# Side chain by side chain: a minibinder for UreF

The target is urease accessory protein UreF from Pseudomonadota.

Target sequence: MDNRFLGILGAFQHADSFFPSGATSMSGGLEALAADGLVIAGKDVESFLTGQLRCRWAPFERPGLVFAIRHFSDSAALAEVDCQIHAQSLAAEGRDGSVRTGRALLRVHADMKTDGAADYQKLIKAGIARGHNSVVQGLVWGKLGITENIGELASAHAFSVGLLGASIRLGLVGHTEAQSILTRVHEVILTSTGQPCLPVDNISSFSPQQEIGLMRHEKFSSRLFFN

Starting minibinder: SSRQERLKKKAERLLKDYQIRAKEVLERIAQMPESKKLRLIKKYLRDYDEKIEKYKKEKDYETLIEVLASGIQDAMNFLYLLEQ

Folding the sequences together gives this model.
Amino acid sequence: MDNRFLGILGAFQHADSFFPSGATSMSGGLEALAADGLVIAGKDVESFLTGQLRCRWAPFERPGLVFAIRHFSDSAALAEVDCQIHAQSLAAEGRDGSVRTGRALLRVHADMKTDGAADYQKLIKAGIARGHNSVVQGLVWGKLGITENIGELASAHAFSVGLLGASIRLGLVGHTEAQSILTRVHEVILTSTGQPCLPVDNISSFSPQQEIGLMRHEKFSSRLFFN
Amino acid sequence: SSRQERLKKKAERLLKDYQIRAKEVLERIAQMPESKKLRLIKKYLRDYDEKIEKYKKEKDYETLIEVLASGIQDAMNFLYLLEQ
């Protein structure tokens, strides 16, 4: 059986609005910027989403996801990265939202009997792991045969849809305009996933392009910054 | 303590990164006509500077890190909003 096709169907399932996921509040500050009049229309929403993809998703969410897809059978390694992500999260709102979303996803998969899901819940209950969304996605998507490349696209897509959904609820854009924006940011997603992925030891959501390039060419002593 | 020293070093790195990003925002703004949007961006940066000074003086590095993280995120978003 070709796991690529099963992985693609799994990615469609997780992108579907029918999939039971927790409420997302990972707006990246969109609500406050909208209330203050800094984001008022579709052009602003697109610029904001582009920045969030480049500055938050690519240097922070992507490395955790990629690591977890590559190591989905090693729960101890996943738990360690889960804790590193927790320590490196930029803002409490994003940190708590990521854990909430990840734990909700994990609960669905434990109920569905996805291999490894219930065991990872035990690690979270024991305080060994946190349940960050990117790690949980990589764990369960890896178990489902979703490849790294498909997983990166699914993750960036879900990130974009969550932010665009928030923009619709805030009255910044309509449904059709949100779809047009989503289509246009496909190039940002492909550009980001075409660049080498940041190692998990150097995760940072605050220094995307410049820090990614530096970390790629030099070993970064991020252990001092994690601990 | 060892934990307090690690937090201080993380805050110091984040402070440098924030200062770089905030400077880039202000330099971009300096090339633009005054507007309500630009005044609001400047107010955000001033508010961050005040919070940074407060928590740095109090040696509350956990709060300082959260303030700096939010400031870096906002500064980067401001740069993207100012591109178009």
């Amino acid at each position: 059986m070709d796991n690529r096709f099963l992985g693609i169907l799994g990615a469609f399932q997780h992108a579907d609005s029918f999939f039971p996921s927790g409420a997302t509040s990972m707006s990246g500050g969109l609500e406050a910027l909208a209330a203050d009049g800094l984001v008022i229309a579709g052009k602003d929403v697109e610029s904001f989403l582009t920045g969030q993809l480049r500055c938050r998703w690519a240097p922070f969410e992507r490395p955790g996801l990629v690591f977890a897809i590559r190591h989905f059978s090693d729960s101890a390694a996943l738990a360690e990265v889960d804790c590193q992500i927790h320590a490196q999260s930029l803002a409490a709102e994003g940190r708590d939202g990521s854990v909430r979303t990840g734990r909700a996803l994990l609960r669905v998969h434990a109920d569905m009997k996805t291999d490894g899901a219930a065991d990872y819940q035990k690690l979270i209950k024991a305080g060994i792991a946190r349940g960050h969304n990117s790690v949980v996605q990589g764990l369960v998507w890896g178990k489902l045969g979703i490849t790294e490349n498909i997983g990166e696209l699914a993750s960036a897509h879900a990130f974009s849809v969550g932010l665009l959904g928030a923009s619709i609820r805030l009255g910044l854009v309509g449904h059709t305009e949100a779809q047009s924006i989503l289509t246009r940011v496909h190039e940002v997603i492909l550009t980001s996933t075409g660049q080498p992925c940041l190692p998990v030891d150097n995760i940072s959501s605050f220094s995307p392009q410049q820090e990614i390039g530096l970390m790629r060419h030099e070993k970064f002593s991020s252990r001092l910054f994690f601990n | 303590s060892s934990r307090q020293e690690r937090l201080k070093k993380k805050a110091e790195r984040l402070l440098k990164d924030y200062q770089i990003r905030a400077k880039e925002v202000l330099e971009r703004i300096a090339q633009m006509p005054e507007s309500k949007k630009l005044r609001l961006i400047k107010k955000y940066l001033r508010d961050y500077d005040e919070k940074i000074e407060k928590y740095k003086k109090e040696k509350d590095y956990e709060t300082l890190i959260e303030v700096l993280a939010s400031g870096i995120q906002d500064a980067m978003n401001f740069l993207y909003l100012l591109e178009q």

All structures and binding effects here are computed, not measured.

## 1. What do leucine at 13 and isoleucine at 81 do?

The first candidate changes the binder's arginine 13 to leucine and leucine 81 to isoleucine. Arg13 lies against UreF's Phe225, and Leu81 against its Val39 and Asp44. The pair is expected to reduce affinity, so the starting design remains the incumbent, the best so far. No reliable bound structure emerges, and neither substitution can be blamed alone.

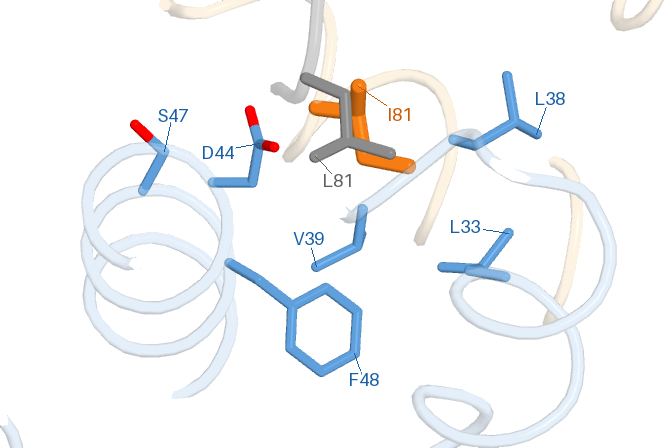
Leucine 81 to isoleucine, with the old side chain gray, the new one orange and UreF residues, including Val39 and Asp44, blue. Dashes in these pictures mark polar contacts in a single prediction; the text goes by what most predictions agree on, which may be fewer bonds.

## 2. How does leucine compare with tyrosine at 80?

Tyrosine 80 to leucine replaces a ring on the binder's third helix that rests on UreF's Gly51, Arg54 and Cys55. This candidate is a poorer predicted binder. Its placement is uncertain, but leucine may be too small to cover the surface that the flat ring spans.

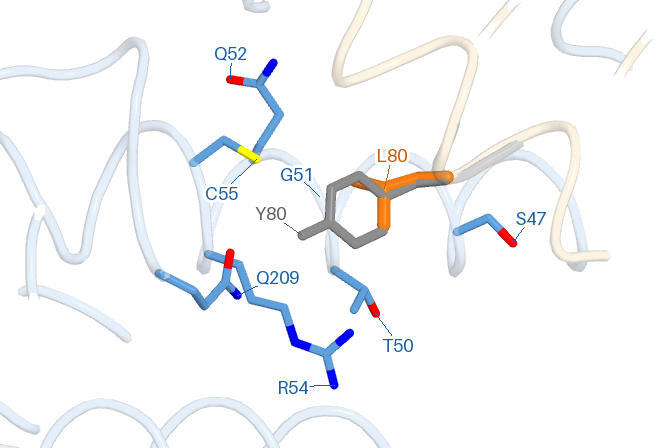
Tyrosine 80 to leucine, overlaid on the earlier pose, near UreF's Gly51, Arg54 and Cys55.

## 3. What about methionine at 69 with threonine at 81?

Alanine 69 to methionine enlarges a residue that grazes UreF's Leu90 and Ala91, while leucine 81 to threonine alters the contact with its Val39 and Asp44. The calculation disfavors the pair and gives no dependable complex. Both replacements for Leu81 so far branch near the backbone, which helices tolerate poorly, though neither is tested alone.

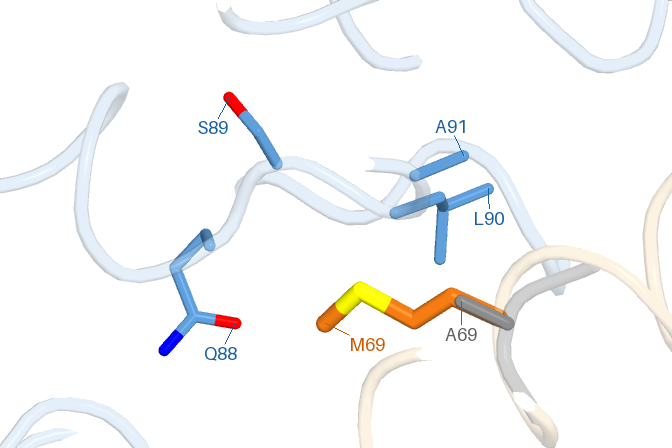
Alanine 69 to methionine, overlaid on the earlier pose, beside UreF's Leu90 and Ala91.

## 4. What follows from alanine at 6 and glutamate at 77?

Arginine 6 to alanine trims a side chain touching UreF's Asn227. Asparagine 77 to glutamate replaces one that meets the target's Phe48 and hydrogen-bonds to its Gln52. Affinity is expected to fall. Without a trustworthy structure, one can only suspect that partly burying a charge beside Phe48 is costly.

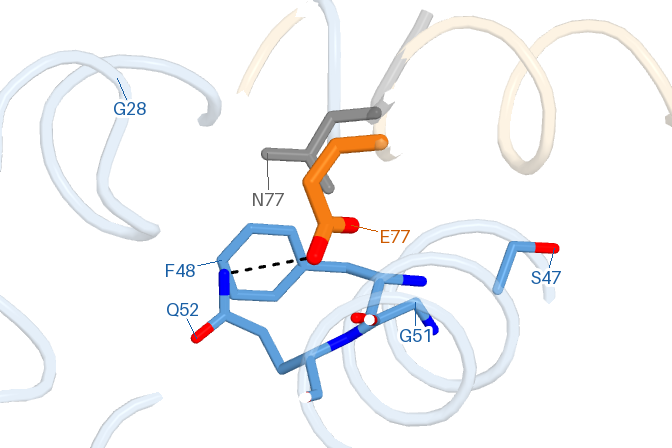
Asparagine 77 to glutamate, with UreF's Gly28, Phe48 and Gln52.

## 5. How do phenylalanine at 40 and glycine at 69 fare?

This candidate combines leucine 40 to phenylalanine with alanine 69 to glycine. Leu40, on the second helix, leans on UreF's Leu38, and Ala69 skims its Leu90 and Ala91. The result is a poorer predicted binder with no well-defined placement. The ring might crowd the interface, or glycine might loosen the third helix.

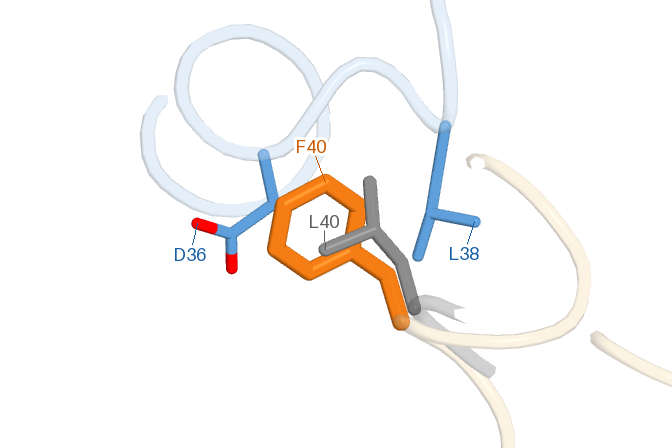
Leucine 40 to phenylalanine, beside UreF's Asp36 and Leu38.

## 6. What happens with isoleucine at 17 and histidine at 80?

Aspartate 17 to isoleucine comes with tyrosine 80 to histidine. Asp17 brushes UreF's Phe206, while Tyr80 covers its Gly51, Arg54 and Cys55. Predicted affinity is about the same, and the starting design stays.

The binder shifts, bringing its Leu40 against UreF's Asp36. Ile17 still only brushes Phe206, and His80 keeps Gly51 and Cys55, suggesting that another flat ring can do much of tyrosine's work.

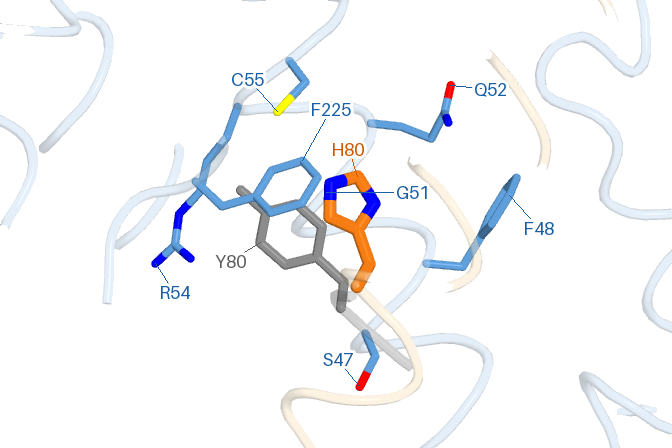
Tyrosine 80 to histidine, with UreF's Gly51, Arg54 and Cys55.

## 7. What do lysine at 14 and aspartate at 73 change?

The substitutions are leucine 14 to lysine and glutamine 73 to aspartate. Leu14, on the first helix, has no consistent target contact, and Gln73 hydrogen-bonds to the backbone of UreF's Gly28. The pair is expected to enhance affinity greatly, and this candidate becomes the incumbent.

Lys14 lightly touches UreF's Leu90 and Ser205, and Asp73 settles against Leu90. The binder repositions, so its Glu24 reaches the target's Ile212 and its Tyr80 reaches Thr50 and Met215. This new seating may matter more than either residue's own contacts.

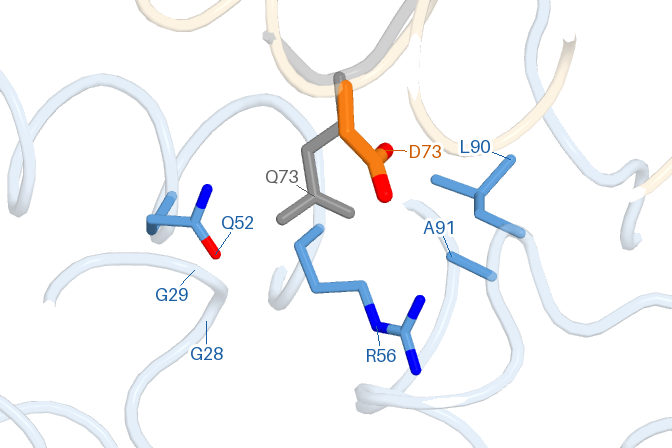
Glutamine 73 to aspartate, with UreF's Gly28, Arg56 and Leu90.

## 8. How does threonine compare with leucine at 40?

Leucine 40 to threonine puts a smaller, more polar residue where leucine meets UreF's Leu38. The calculation favors it, and Thr40 joins the incumbent. Threonine touches the same Leu38, so the contacts do not explain the gain. A compact side chain may simply fit more easily, consistent with the phenylalanine candidate.

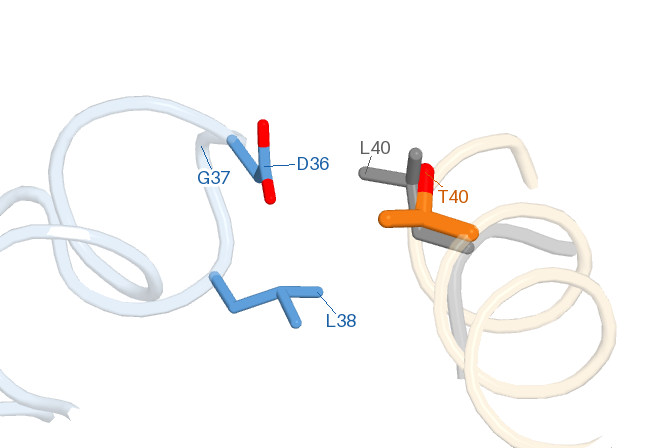
Leucine 40 to threonine, beside UreF's Asp36, Gly37 and Leu38.

## 9. What about valine at both 17 and 79?

This candidate changes aspartate 17 to valine and leucine 79 to valine. In the incumbent, Asp17 makes no lasting target contact and Leu79 just reaches UreF's Met215. The pair is expected to reduce affinity and is dropped. The binder moves, with Val17 grazing UreF's Glu211 and Val79 losing touch. Shorter reach at 79, or valine's poor fit in helices, could be responsible.

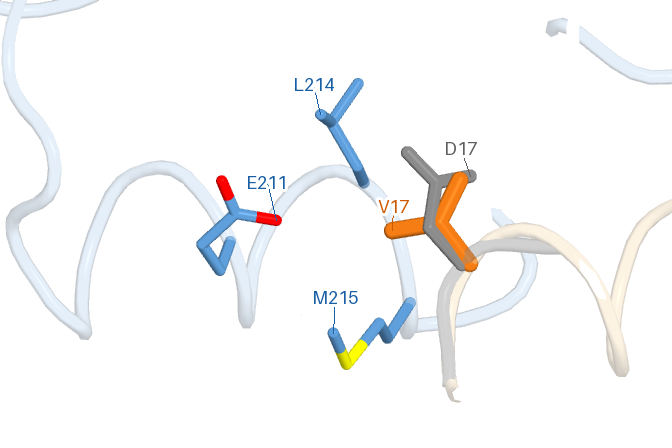
Aspartate 17 to valine, with the old binder overlaid on the new pose, near UreF's Glu211 and Met215.

## 10. What comes of glutamine at 80 and lysine at 83?

Tyrosine 80 to glutamine accompanies glutamate 83 to lysine. Tyr80 now lies across UreF's Thr50, Gly51, Cys55 and Met215, and Glu83, in the binder's tail, meets its partner's Met215 and Lys219. This is a far poorer predicted binder.

In the shifted complex, Gln80 touches only UreF's Ser47 and Gly51, and Lys83 sits near its positively charged Arg54. The binder's Gln84 also loses a hydrogen bond to the target's Asp44. Lost ring packing and charge repulsion may both contribute.

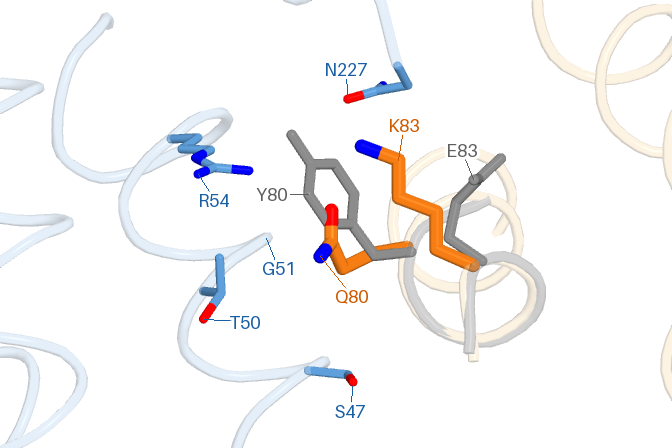
Tyrosine 80 to glutamine and glutamate 83 to lysine, with the old binder overlaid on the new pose, near UreF's Ser47, Gly51 and Arg54.

## 11. How do valine at 22 and leucine at 76 fare?

Alanine 22 to valine alters a residue with no regular target contact, and methionine 76 to leucine alters one resting on UreF's Cys55. Predicted affinity is essentially unchanged, so the incumbent stands. Leu76 keeps Cys55 and adds the target's Arg56, suggesting that either hydrophobic side chain can serve.

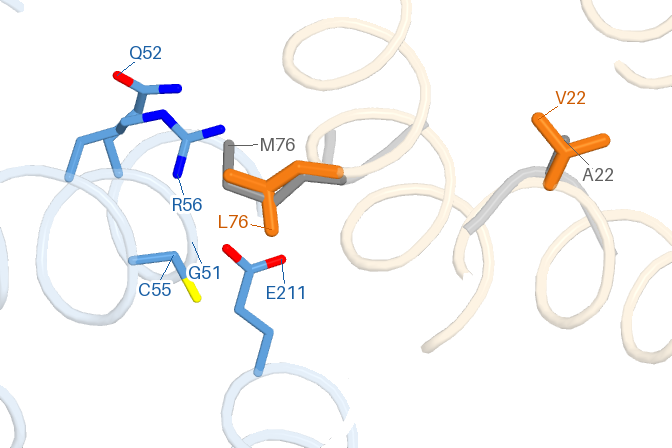
Methionine 76 to leucine and alanine 22 to valine, with UreF's Cys55, Arg56 and Glu211.

## 12. What does returning leucine to 14 do?

Lysine 14 to leucine restores the starting residue where lysine now only skims UreF's Ser89. The calculation strongly disfavors it, and Lys14 stays. Leu14 grazes the target's Leu90, which the binder's Ala69 now also contacts.

This single substitution points to lysine as a major contributor in candidate 7, although such faint contacts do not explain why. A charged residue may better suit a position that is probably exposed to water.

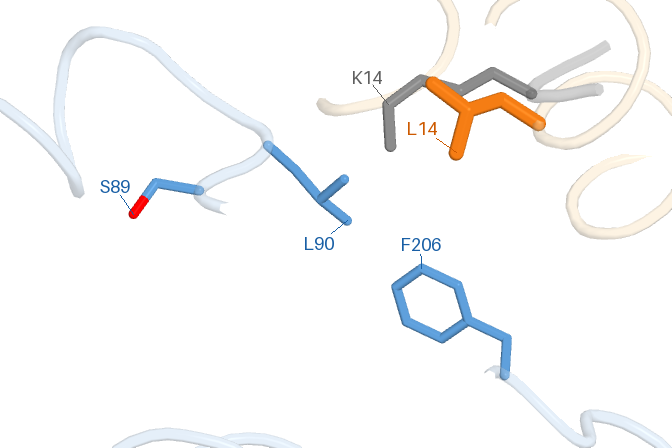
Lysine 14 to leucine, with UreF's Ser89, Leu90 and Phe206.

## 13. What happens with alanine at 21 and glutamine at 73?

Arginine 21 to alanine shortens a side chain lying on UreF's Pro208, and aspartate 73 to glutamine replaces one that now forms a salt bridge with its Arg56. The candidate is a better predicted binder, and both substitutions enter the incumbent.

Ala21 makes only glancing contact with UreF's Pro208 and Ile212, while Gln73 regains the hydrogen bond to its Gly28 backbone. The binder's Met76 reaches the target's Glu211, and Tyr80 trades Cys55 for hydrogen bonds to Arg54 and Glu211. Removing arginine's bulk may let the helices settle, but neither substitution can take sole credit.

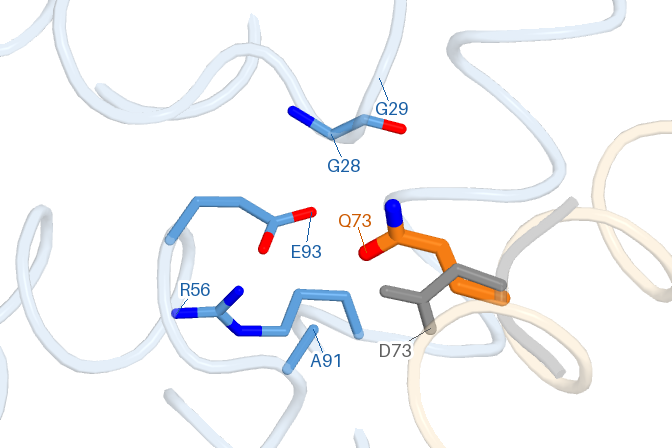
Aspartate 73 to glutamine, with UreF's Gly28, Gly29 and Arg56.

## 14. What about methionine at 17 with tryptophan at 84?

Aspartate 17 to methionine and glutamine 84 to tryptophan enlarge residues touching UreF's Pro208 and Lys43, respectively. The calculation shows no clear preference, and neither is kept.

Met17 adds the target's Phe206, while Trp84 lies on its Arg216 and Lys219, with a backbone hydrogen bond to the latter. The binder's Glu83 leaves UreF's Met215 for a salt bridge with Lys43, so gains and losses may cancel.

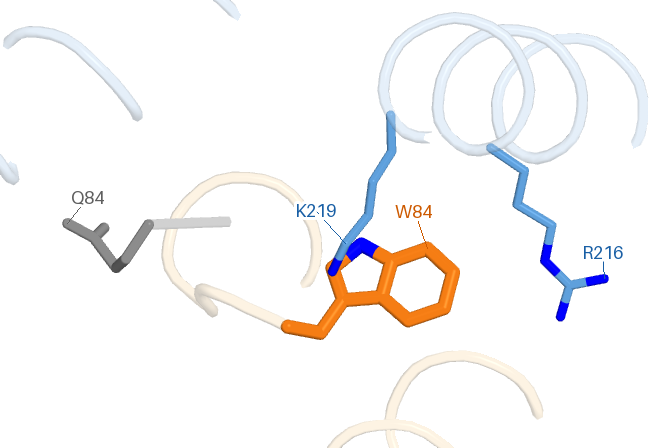
Glutamine 84 to tryptophan, with the old binder overlaid on the new pose, beside UreF's Arg216 and Lys219.

## 15. How does glutamine compare with asparagine at 77?

Asparagine 77 to glutamine lengthens an amide that touches UreF's Leu33 and Phe48 and hydrogen-bonds to its Gln52 and Gly28 backbone. Expected affinity holds level, so Asn77 stays. Gln77 keeps Gln52 and bonds to the Phe48 backbone, but both it and the binder's Gln73 let go of Gly28, apparently an even exchange.

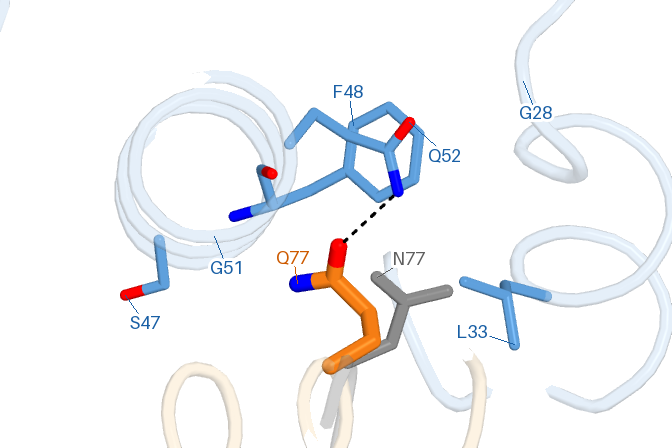
Asparagine 77 to glutamine, with UreF's Gly28, Phe48 and Gln52.

## What does UreF want from a binder?

Candidate 13 is the best overall and a far better predicted binder than the start, from which it differs by Lys14, Ala21 and Thr40.

Final sequence: SSRQERLKKKAERKLKDYQIAAKEVLERIAQMPESKKLRTIKKYLRDYDEKIEKYKKEKDYETLIEVLASGIQDAMNFLYLLEQ

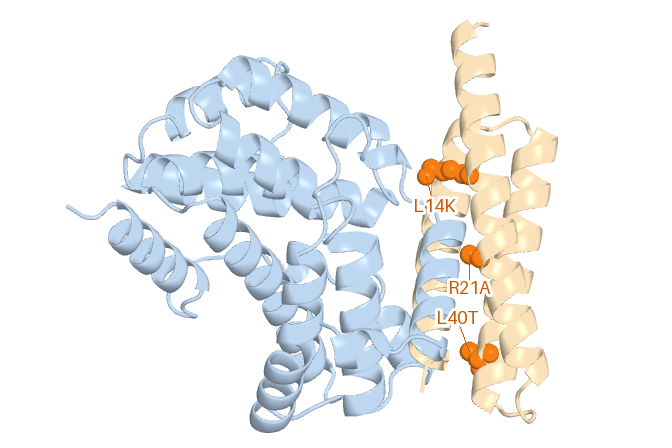
The final complex, with UreF pale blue, the binder pale orange and the side chains that differ from the start as orange spheres.

The predictions favor an interface built on the binder's third helix. They favor a flat ring at 80 over UreF's Gly51, a neutral amide at 77 by its Phe48 and Gln52, methionine or leucine at 76 on its Cys55, and probably leucine at 81 against its Val39. In the final model, the binder's Tyr44 and Gln73 hydrogen-bond to the target's Asp36 and Gly28, while Glu66 and Glu83 pair with UreF's Arg95 and Lys219.

Around that core, the calculation prefers lysine over leucine at 14, threonine over leucine at 40, and alanine at 21 together with glutamine at 73. It argues against losing the ring at 80 and, less certainly because these substitutions come in pairs, against a negative charge at 77, a positive charge at 83, a bulky ring at 40, and branching near the backbone at 79 or 81.